Side-chain edits in an antibody Fv against bacteriophage lambda head decoration protein D

An isoleucine stood out at this site on bacteriophage lambda head decoration protein D, our target. It sat in a loop, where both the heavy chain (HC) and the light chain (LC) of the starting antibody Fv closed around it. Every structure and binding outcome here was computed, not measured.

The target sequence was: MNIPGLTVAKTAEGEVKPRVIVCHGGEDGLAKQAIDGSALLIGVSTIVGGGDGEVFDVIRSGLAPVFYSETIAIGDPITANADGRAKKAMSGDFIIGYAEVVGDADELGTIWIAPSKQA

The starting design was: VH: QVQLVQSGAEVKKPGASVKVSCKASGYTSTIYINNWVRQAPGQGLEWMGELFALNGEAYYDEKFQGRVTMTRDTSISTAYMELSRLRSDDTAVYYCARPKQTSGPSLAYWGQGTTVTVSS VL: DIQMTQSPSFLSASVGDRVTITCRASQSIETILAWYQQKPEKAPKRLIYKASNLQSGVPSRFSGSGSGTEFTLTISSLQPEDFATYYCQQSYEGPITFGQGTKLEIK

The two are predicted to dock like this:
Amino acid sequence: MNIPGLTVAKTAEGEVKPRVIVCHGGEDGLAKQAIDGSALLIGVSTIVGGGDGEVFDVIRSGLAPVFYSETIAIGDPITANADGRAKKAMSGDFIIGYAEVVGDADELGTIWIAPSKQA
Amino acid sequence: QVQLVQSGAEVKKPGASVKVSCKASGYTSTIYINNWVRQAPGQGLEWMGELFALNGEAYYDEKFQGRVTMTRDTSISTAYMELSRLRSDDTAVYYCARPKQTSGPSLAYWGQGTTVTVSS
Amino acid sequence: DIQMTQSPSFLSASVGDRVTITCRASQSIETILAWYQQKPEKAPKRLIYKASNLQSGVPSRFSGSGSGTEFTLTISSLQPEDFATYYCQQSYEGPITFGQGTKLEIK
């Protein structure tokens, strides 16, 4: 069941920048900034992000604003780059979802959060 | 092309509330982030918060937390900002503003402003 | 919170002059900085986004540069209609913050 707008609290493992893709941390309740598509992606941080050890919000479902790291077209499957920003997923990547809007690097785009894996 | 048209000027007494509206026209996506920015007389620009219109979630500057509520009615393309427990130092022009998706998160479109005067 | 500091706060210059306004962020904001022009009793108008991109319809005498913590707005040949207050703004991290403004007067 899709629950639009689900946002949950996590504790940051390291700094989590604003509006970036997030993955699980090393322990229960921890989350960290994603650096690639090699592990499950769990959501997107909000406009405030989270400092190391701070509680911060993660958008887990629905549509989320996210910084793009490259040119992205509507419908592109999305994974994280080294800075946790959206990039087009390659075969074998975990994907956080799909782009809803076109945009270029360092622009604020929107993704539909639908975690899966790129074939 | 987006045009943002705000509601008219308001005069309020301390302790009251004000609700400013911001109606969008000339075509827009339902995926937008609406910002509210105010400017006291002779002062600079002060960000109050943002609303992600699709899901209705808002994030407020800490100094307004507990007094401000940002909402929208997507059926009439209108965003709202309500500020409660008004004080004389809330006297300002209140702007709505939005990013353009292809130009990053900064504010491409601005409403004309709504003057709110709080006086005893 | 990210503090944005503009300098100068006030600037007086002649038509035809090259003027430069600087903006410093208290921590890196990469290139996620905008410049706005505001004339009396008007809403702000965005001139520059992403530090250096000129907004469509803005005269080419306006330019922006910088990244990280240090940014500049340059007007290469000041015109009478450039009398205004100029603001920088970061939108990298909430709360979104503006510089205090630079009031530019034409001699």
């Amino acid at each position: 069941m899709n629950i639009p707008g689900l946002t949950v609290a996590k504790t940051a493992e390291g700094e989590v920048k604003p509006r970036v893709i997030v993955c699980h941390g090393g322990e229960d309740g921890l989350a960290k900034q994603a650096i690639d598509g090699s592990a499950l992606l769990i959501g997107v941080s909000t406009i405030v992000g989270g400092g190391d050890g701070e509680v911060f919000d993660v958008i887990r479902s629905g549509l989320a604003p996210v910084f793009y790291s490259e040119t992205i077209a509507i419908g592109d499957p999305i994974t994280a780059n080294a800075d946790g920003r959206a990039k087009k997923a390659m075969s074998g990547d975990f994907i956080i979802g799909y782009a809803e809007v076109v945009g270029d690097a360092d622009e604020l785009g929107t993704i539909w959060i639908a975690p899966s894996k790129q074939a | 092309q987006v045009q943002l048209v705000q509601s008219g000027a308001e005069v309020k007494k301390p302790g009251a509330s004000v609700k400013v509206s911001c109606k969008a026209s000339g075509y827009t996506s339902t995926i937008y982030i609406n910002n509210w920015v105010r400017q006291a007389p002779g002062q600079g620009l002060e960000w109050m918060g943002e609303l992600f219109a699709l899901n209705g979630e808002a994030y407020y500057d800490e100094k307004f937390q507990g007094r401000v509520t940002m909402t929208r009615d997507t059926s009439i393309s209108t965003a709202y900002m309500e500020l409660s427990r008004l004080r004389s130092d809330d006297t300002a022009v209140y702007y709505c503003a939005r990013p353009k998706q292809t130009s990053g998160p900064s504010l491409a479109y601005w409403g004309q402003g709504t003057t709110v005067t709080v006086s005893s | 919170d990210i503090q944005m500091t503009q300098s100068p706060s006030f600037l007086s210059a002649s038509v035809g002059d090259r003027v430069t306004i600087t903006c410093r962020a208290s921590q890196s904001i990469e290139t996620i900085l905008a410049w706005y022009q505001q004339k009396p009793e008007k809403a702000p108008k965005r001139l520059i986004y992403k530090a250096s991109n000129l907004q469509s319809g803005v005269p080419s005498r306006f330019s922006g540069s910088g990244s990280g913590t240090e940014f500049t707005l340059t007007i290469s040949s000041l015109q009478p209609e450039d009398f205004a207050t100029y603001y920088c703004q970061q939108s990298y991290e909430g709360p979104i913050t503006f510089g205090q403004g630079t009031k530019l007067e034409i001699k």

Numbering ran sequentially along each chain, and any residue without an HC or LC label belongs to the target. That isoleucine, Ile47, lay against HC Trp47, HC Glu50, HC Tyr59 and LC Ile96. The target's strands offered a nonpolar surface of Leu63, Pro65, Phe67 and Leu108, while Arg19, Arg85 and Glu107 supplied charges.

Judged against the starting design, HC glycine 104 to lysine conferred diminished predicted binding. In CDR-H3, the glycine had only grazed Glu107 and Leu108. A lysine might seem a natural partner for that glutamate, but the mutant could not be placed reliably on the target, perhaps because the loop had little room for a side chain. The start remained the running best.

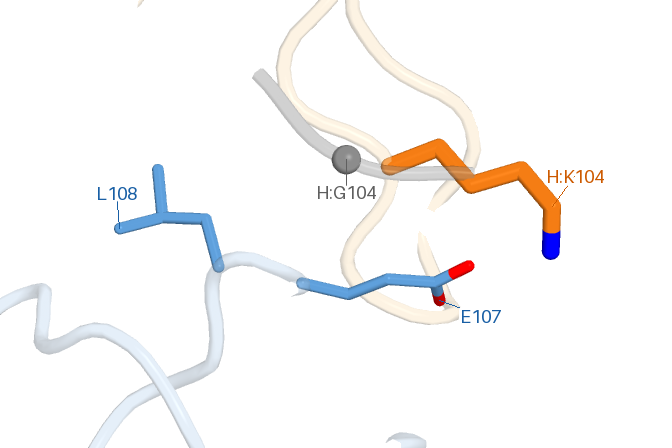
HC glycine 104 to lysine is shown near Glu107 and Leu108, with the old side chain gray, the new one orange and target residues blue. These views use one predicted model apiece and draw its polar contacts as dashes; some don't hold up in repeat predictions, and the text doesn't count them.

Had HC phenylalanine 52 to methionine and HC proline 105 to tyrosine been adopted, the target would have been held more weakly, by prediction. The CDR-H2 phenylalanine had rested on Leu63, Ala64 and Pro65, and the CDR-H3 proline on Phe67 and Leu108. Both rigid rings plausibly suited those nonpolar strands, but no dependable structure emerged, and neither edit could be blamed alone.

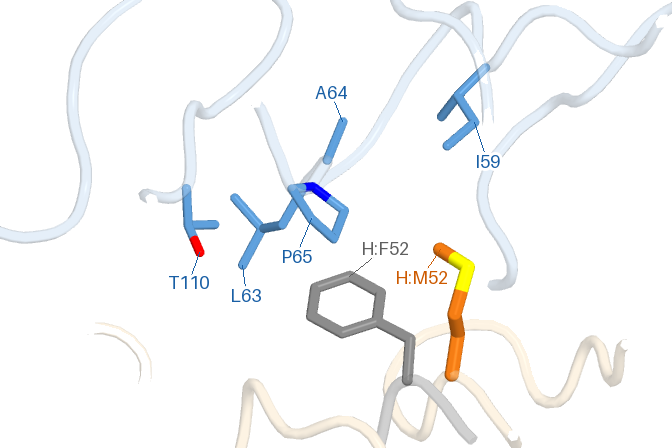
HC phenylalanine 52 to methionine is shown with Leu63, Ala64 and Pro65.

The mutant LC tyrosine 92 to tryptophan was annotated as affinity-lowering in the predictions. This CDR-L3 tyrosine had brushed Lys17, Pro18, Ile47, Phe67 and Arg85. With the larger ring the binding arrangement became uncertain, so the contacts gave no explanation.

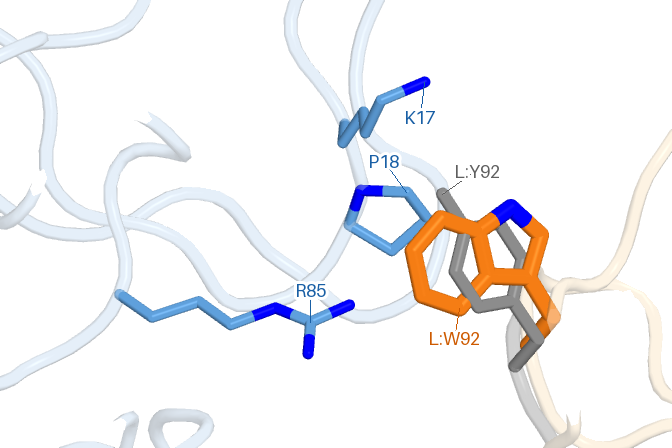
LC tyrosine 92 to tryptophan is shown with Lys17, Pro18 and Arg85.

For LC glycine 94 to alanine, binding was expected to be weaker than the running best's. The glycine, also in CDR-L3, had made a backbone-to-backbone hydrogen bond with Ile47. The mutant had no trustworthy placement, and one inference was that even a methyl group disturbed such a close approach.

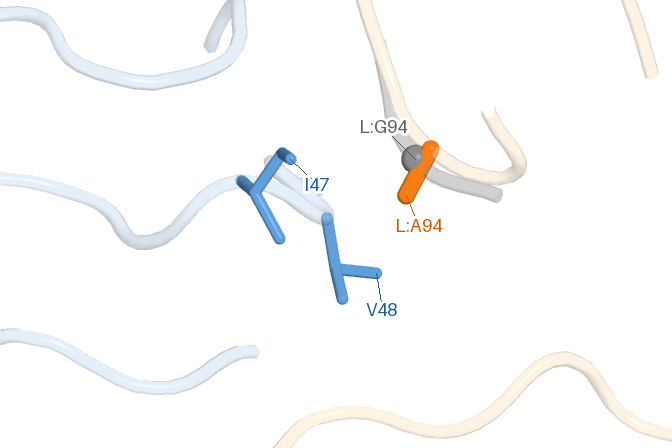
LC glycine 94 to alanine is shown beside Ile47 and Val48.

With LC threonine 31 to serine, modelled binding probably persisted about unchanged. Neither residue kept a lasting contact with the target from this CDR-L1 position, so the lost methyl group seemed to matter little. The threonine stayed.

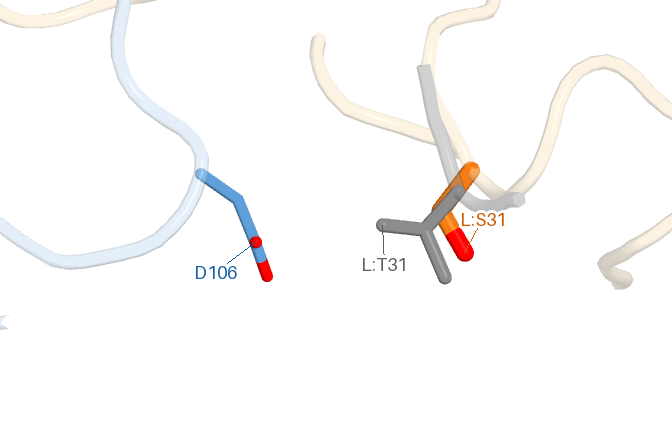
LC threonine 31 to serine is shown with Asp106.

Judged against the running best, HC serine 103 to glycine with LC isoleucine 96 to tyrosine conferred improved predicted binding. In CDR-H3, the serine had skimmed Glu107, and the glycine made no consistent contact. In CDR-L3, the tyrosine leaned on Ile47 as the isoleucine had, offering a broader face and a hydroxyl. Elsewhere, HC Phe52 reached Thr110, while HC Gln101 left Val101 and LC Lys50 lost its salt bridge to Glu107. A freer loop or the new ring might have helped, but their effects were not separated. Both edits were carried forward.

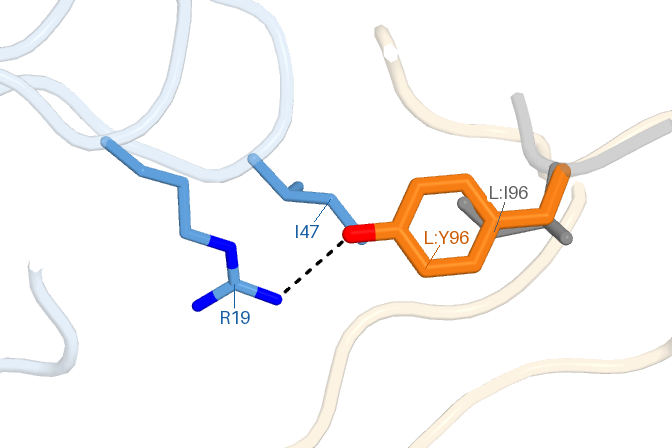
LC isoleucine 96 to tyrosine is shown with Arg19 and Ile47.

Had LC glutamate 30 to glutamine and LC tyrosine 92 to arginine been adopted, the predicted hold on the target would have been far weaker. In the running best, the CDR-L1 glutamate formed salt bridges with Lys17 and Arg85, and the tyrosine now rested on Pro18. The edits removed a negative charge and added a positive one beside a basic patch. Repulsion was a reasonable guess, although the mutant's placement was unresolved.

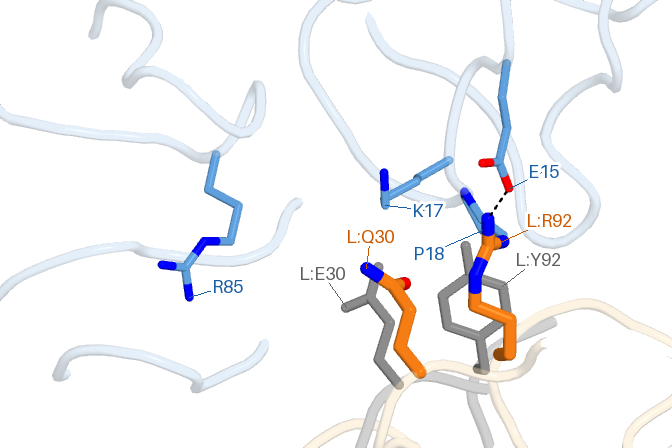
LC tyrosine 92 to arginine and LC glutamate 30 to glutamine are shown with Lys17, Pro18 and Arg85.

The mutant LC tyrosine 92 to glutamate was predicted to be affinity-lowering. Where the ring had pressed on Pro18, the glutamate only grazed it and Lys17, and HC Phe52 lost its contact with Thr110. An acid near a lysine apparently could not replace aromatic packing on proline.

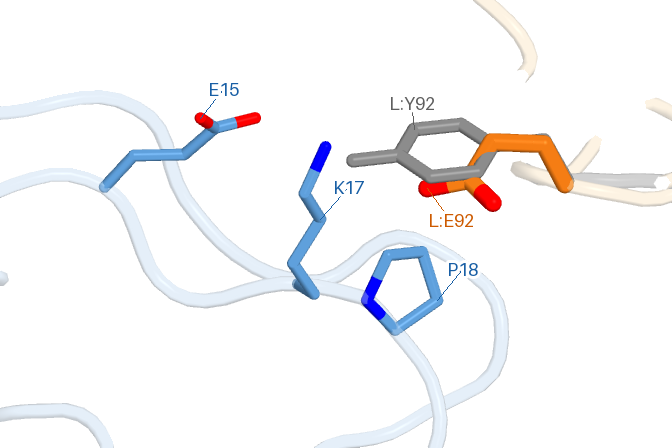
LC tyrosine 92 to glutamate is shown with Glu15, Lys17 and Pro18.

For LC tyrosine 92 to arginine alone, binding was expected to be weaker than the running best's. The ring on Pro18 was gone, and no reliable arrangement emerged. This loss was smaller than the double mutant's, suggesting that removing LC Glu30 had carried its own cost there. With larger, acidic and basic replacements all faring worse, tyrosine seemed to offer a particular fit.

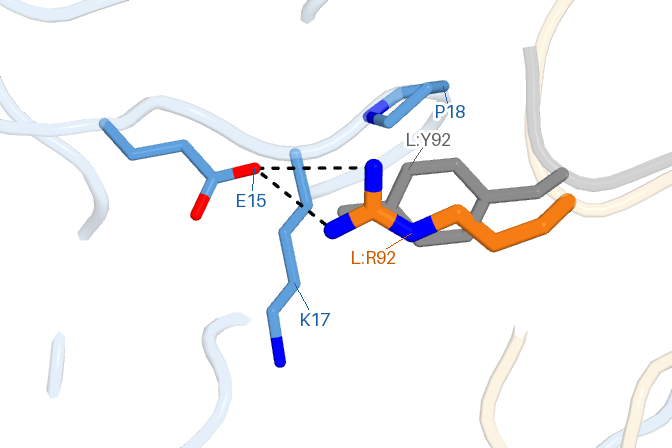
LC tyrosine 92 to arginine is shown with Glu15, Lys17 and Pro18.

With HC leucine 54 to alanine, modelled binding probably improved, and by a large margin. The CDR-H2 leucine had lain against Leu63 and Thr110, whereas the alanine scarcely reached Leu63. However, HC Ile31 took over the packing on Thr110 from HC Phe52, and HC Glu57 gained a hydrogen bond to the backbone of Gly5. Removing bulk may have let the neighboring residues settle more comfortably. This mutant became the running best.

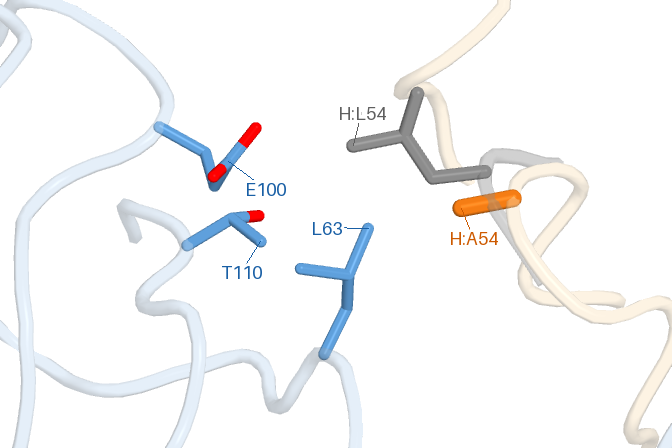
HC leucine 54 to alanine is shown with Leu63, Glu100 and Thr110.

Judged against that design, HC threonine 102 to glycine conferred improved predicted binding. The CDR-H3 threonine had just brushed Glu107, while the glycine lay lightly along Val101 through Asp104, as well as Glu107 and Leu108. Nearby, HC Gly104 gained a backbone-to-backbone hydrogen bond with Leu108. Losing a branched side chain plausibly let the loop draw up to the target's strand. The edit was kept.

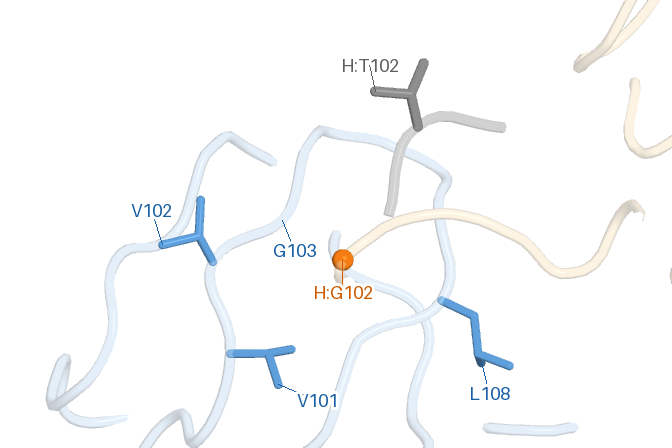
HC threonine 102 to glycine is shown with Val101, Val102, Gly103 and Leu108, the old binder laid onto the new pose.

Had HC glycine 104 to arginine been adopted, the target would have been held far more weakly, by prediction. The arginine lay against Glu107 and formed a salt bridge with it, and the backbone bond to Leu108 passed from HC Gly104 to HC Gly103. Meanwhile LC Lys50, which had regained Glu107 in the running best, lost it and paired with Asp106. The new salt bridge thus seemed to come at the price of an existing one and a shifted loop.

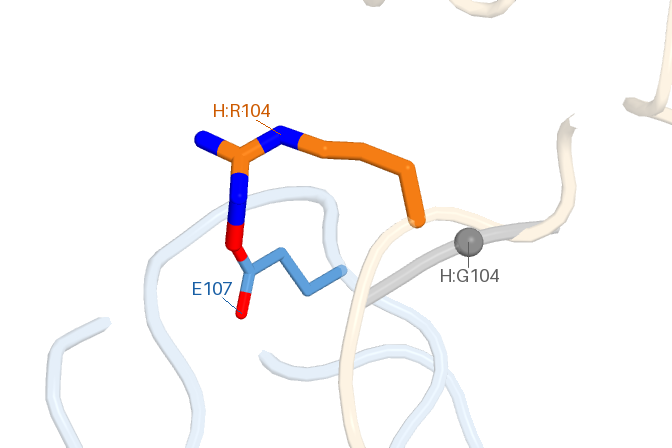
HC glycine 104 to arginine is shown beside Glu107.

The mutant combining LC glutamate 30 to aspartate with LC glycine 94 to phenylalanine was annotated as strongly affinity-lowering in the predictions. A shorter acid might have struggled to reach Lys17 and Arg85, and a bulky ring might have blocked the backbone bond to Ile47. Without a dependable structure or separate mutants, both ideas remained inferences.

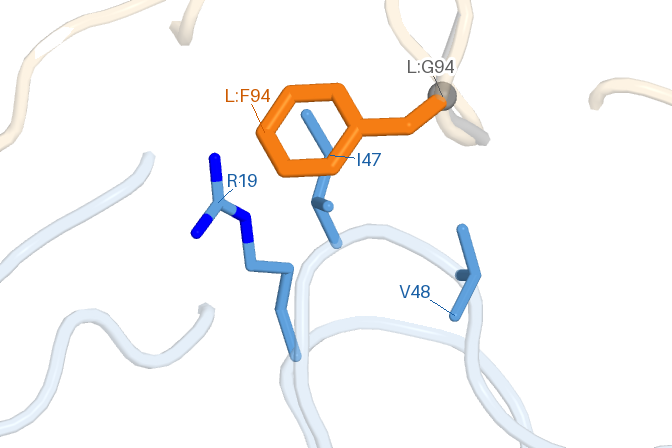
LC glycine 94 to phenylalanine is shown with Arg19, Ile47 and Val48, the mutant laid onto the earlier design's pose.

For HC isoleucine 31 to leucine with HC glycine 102 to tryptophan, binding was expected to be weaker than the running best's. The CDR-H1 isoleucine had covered Leu63, Val101 and Thr110, whereas the leucine met Glu100 and Val101. The tryptophan traded glycine's light contacts for packing on Val102, and HC Gly104 lost its bond to Leu108. Either edit could have contributed.

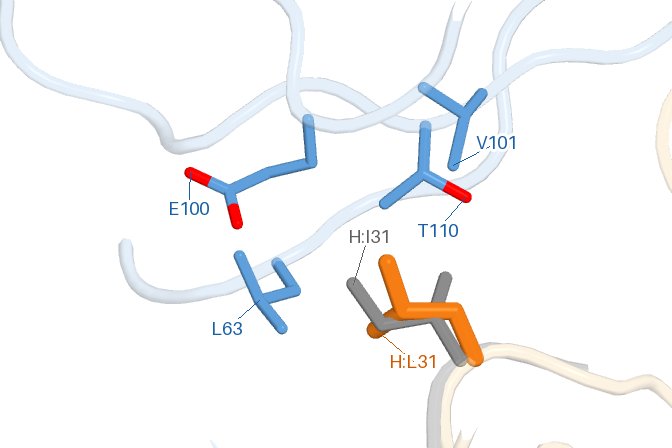
HC isoleucine 31 to leucine is shown with Leu63, Glu100, Val101 and Thr110.

With HC glycine 102 to tryptophan and LC glutamate 30 to tyrosine, modelled binding probably deteriorated, and sharply. Again the tryptophan sat on Val102, and the bond from HC Gly104 to Leu108 disappeared. The tyrosine merely skimmed Lys17 and Arg85, where the glutamate had made salt bridges. A new hydrogen bond from the HC Gly103 backbone to Glu107 and packing of LC Tyr92 on Phe67 did not compensate. The lost charge pairing may have deepened the decline, though neither edit was tested alone.

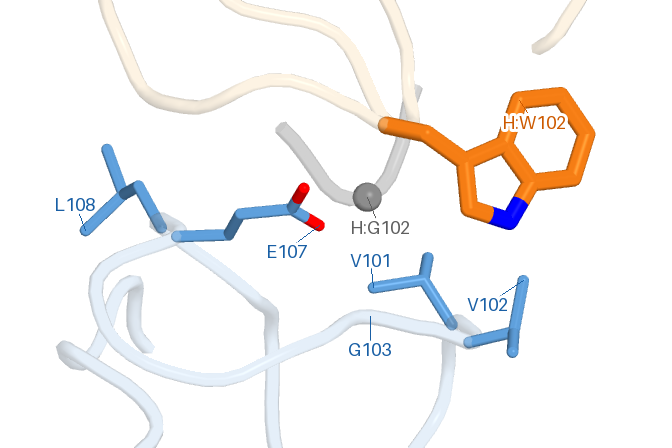
HC glycine 102 to tryptophan is shown with Val102, Glu107 and Leu108.

Judged against the running best, LC lysine 50 to tyrosine conferred greatly diminished predicted binding. The CDR-L2 lysine had stretched along Asp106 and Glu107, forming a salt bridge with the latter and a hydrogen bond to the backbone of Ala105. The tyrosine lay on Asp106 and bonded to its backbone, but offered no positive charge. CDR-H3 changed too: HC Gln101 and HC Gly102 gained hydrogen bonds to Val102 and Glu107, respectively, while HC Gly104 and HC Pro105 lost their hold on Leu108. The lysine seemed both to match this acidic patch and to help position that loop.

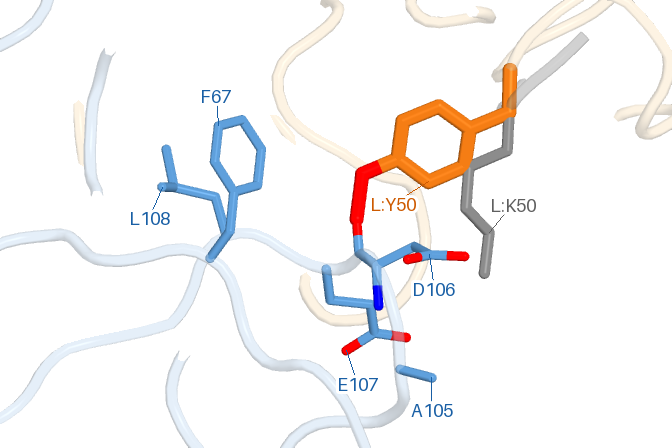
LC lysine 50 to tyrosine is shown with Ala105, Asp106, Glu107 and Leu108.

The best design overall carried HC leucine 54 to alanine, HC threonine 102 to glycine, HC serine 103 to glycine and LC isoleucine 96 to tyrosine. It was predicted to bind far better than the start, with a confidently modelled interface.

Its sequence was: VH: QVQLVQSGAEVKKPGASVKVSCKASGYTSTIYINNWVRQAPGQGLEWMGELFAANGEAYYDEKFQGRVTMTRDTSISTAYMELSRLRSDDTAVYYCARPKQGGGPSLAYWGQGTTVTVSS VL: DIQMTQSPSFLSASVGDRVTITCRASQSIETILAWYQQKPEKAPKRLIYKASNLQSGVPSRFSGSGSGTEFTLTISSLQPEDFATYYCQQSYEGPYTFGQGTKLEIK

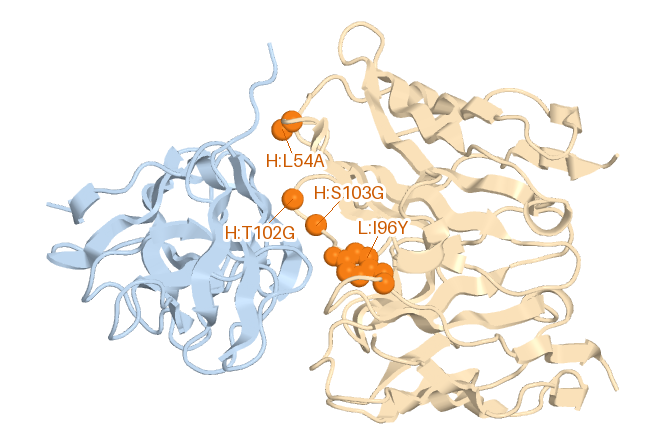
The whole final complex is shown with the target pale blue, the binder pale orange and side chains that differ from the start as orange spheres.

So what did this target want from a binder? The predictions favored an aromatic enclosure for Ile47, built from HC Trp47, HC Tyr59 and LC Tyr96, with LC Gly94 bonding to its backbone. They favored nonpolar cover for the strands, from HC Ile31, HC Ile33, HC Phe52, HC Pro105 and LC Ile32, along with LC Tyr92 on Pro18. The preferred design also matched charges, pairing HC Glu50 with Arg19, LC Glu30 with Lys17 and Arg85, and LC Lys50 with Glu107.

Elsewhere the predictions favored small residues: alanine at HC 54, and glycines from HC 102 to 104, where the backbone met Leu108. They disfavored long basic side chains at HC 104, added bulk at LC 94 or HC 102, every replacement tried for LC Tyr92, and mutants that gave up the charge at LC 30 or LC 50.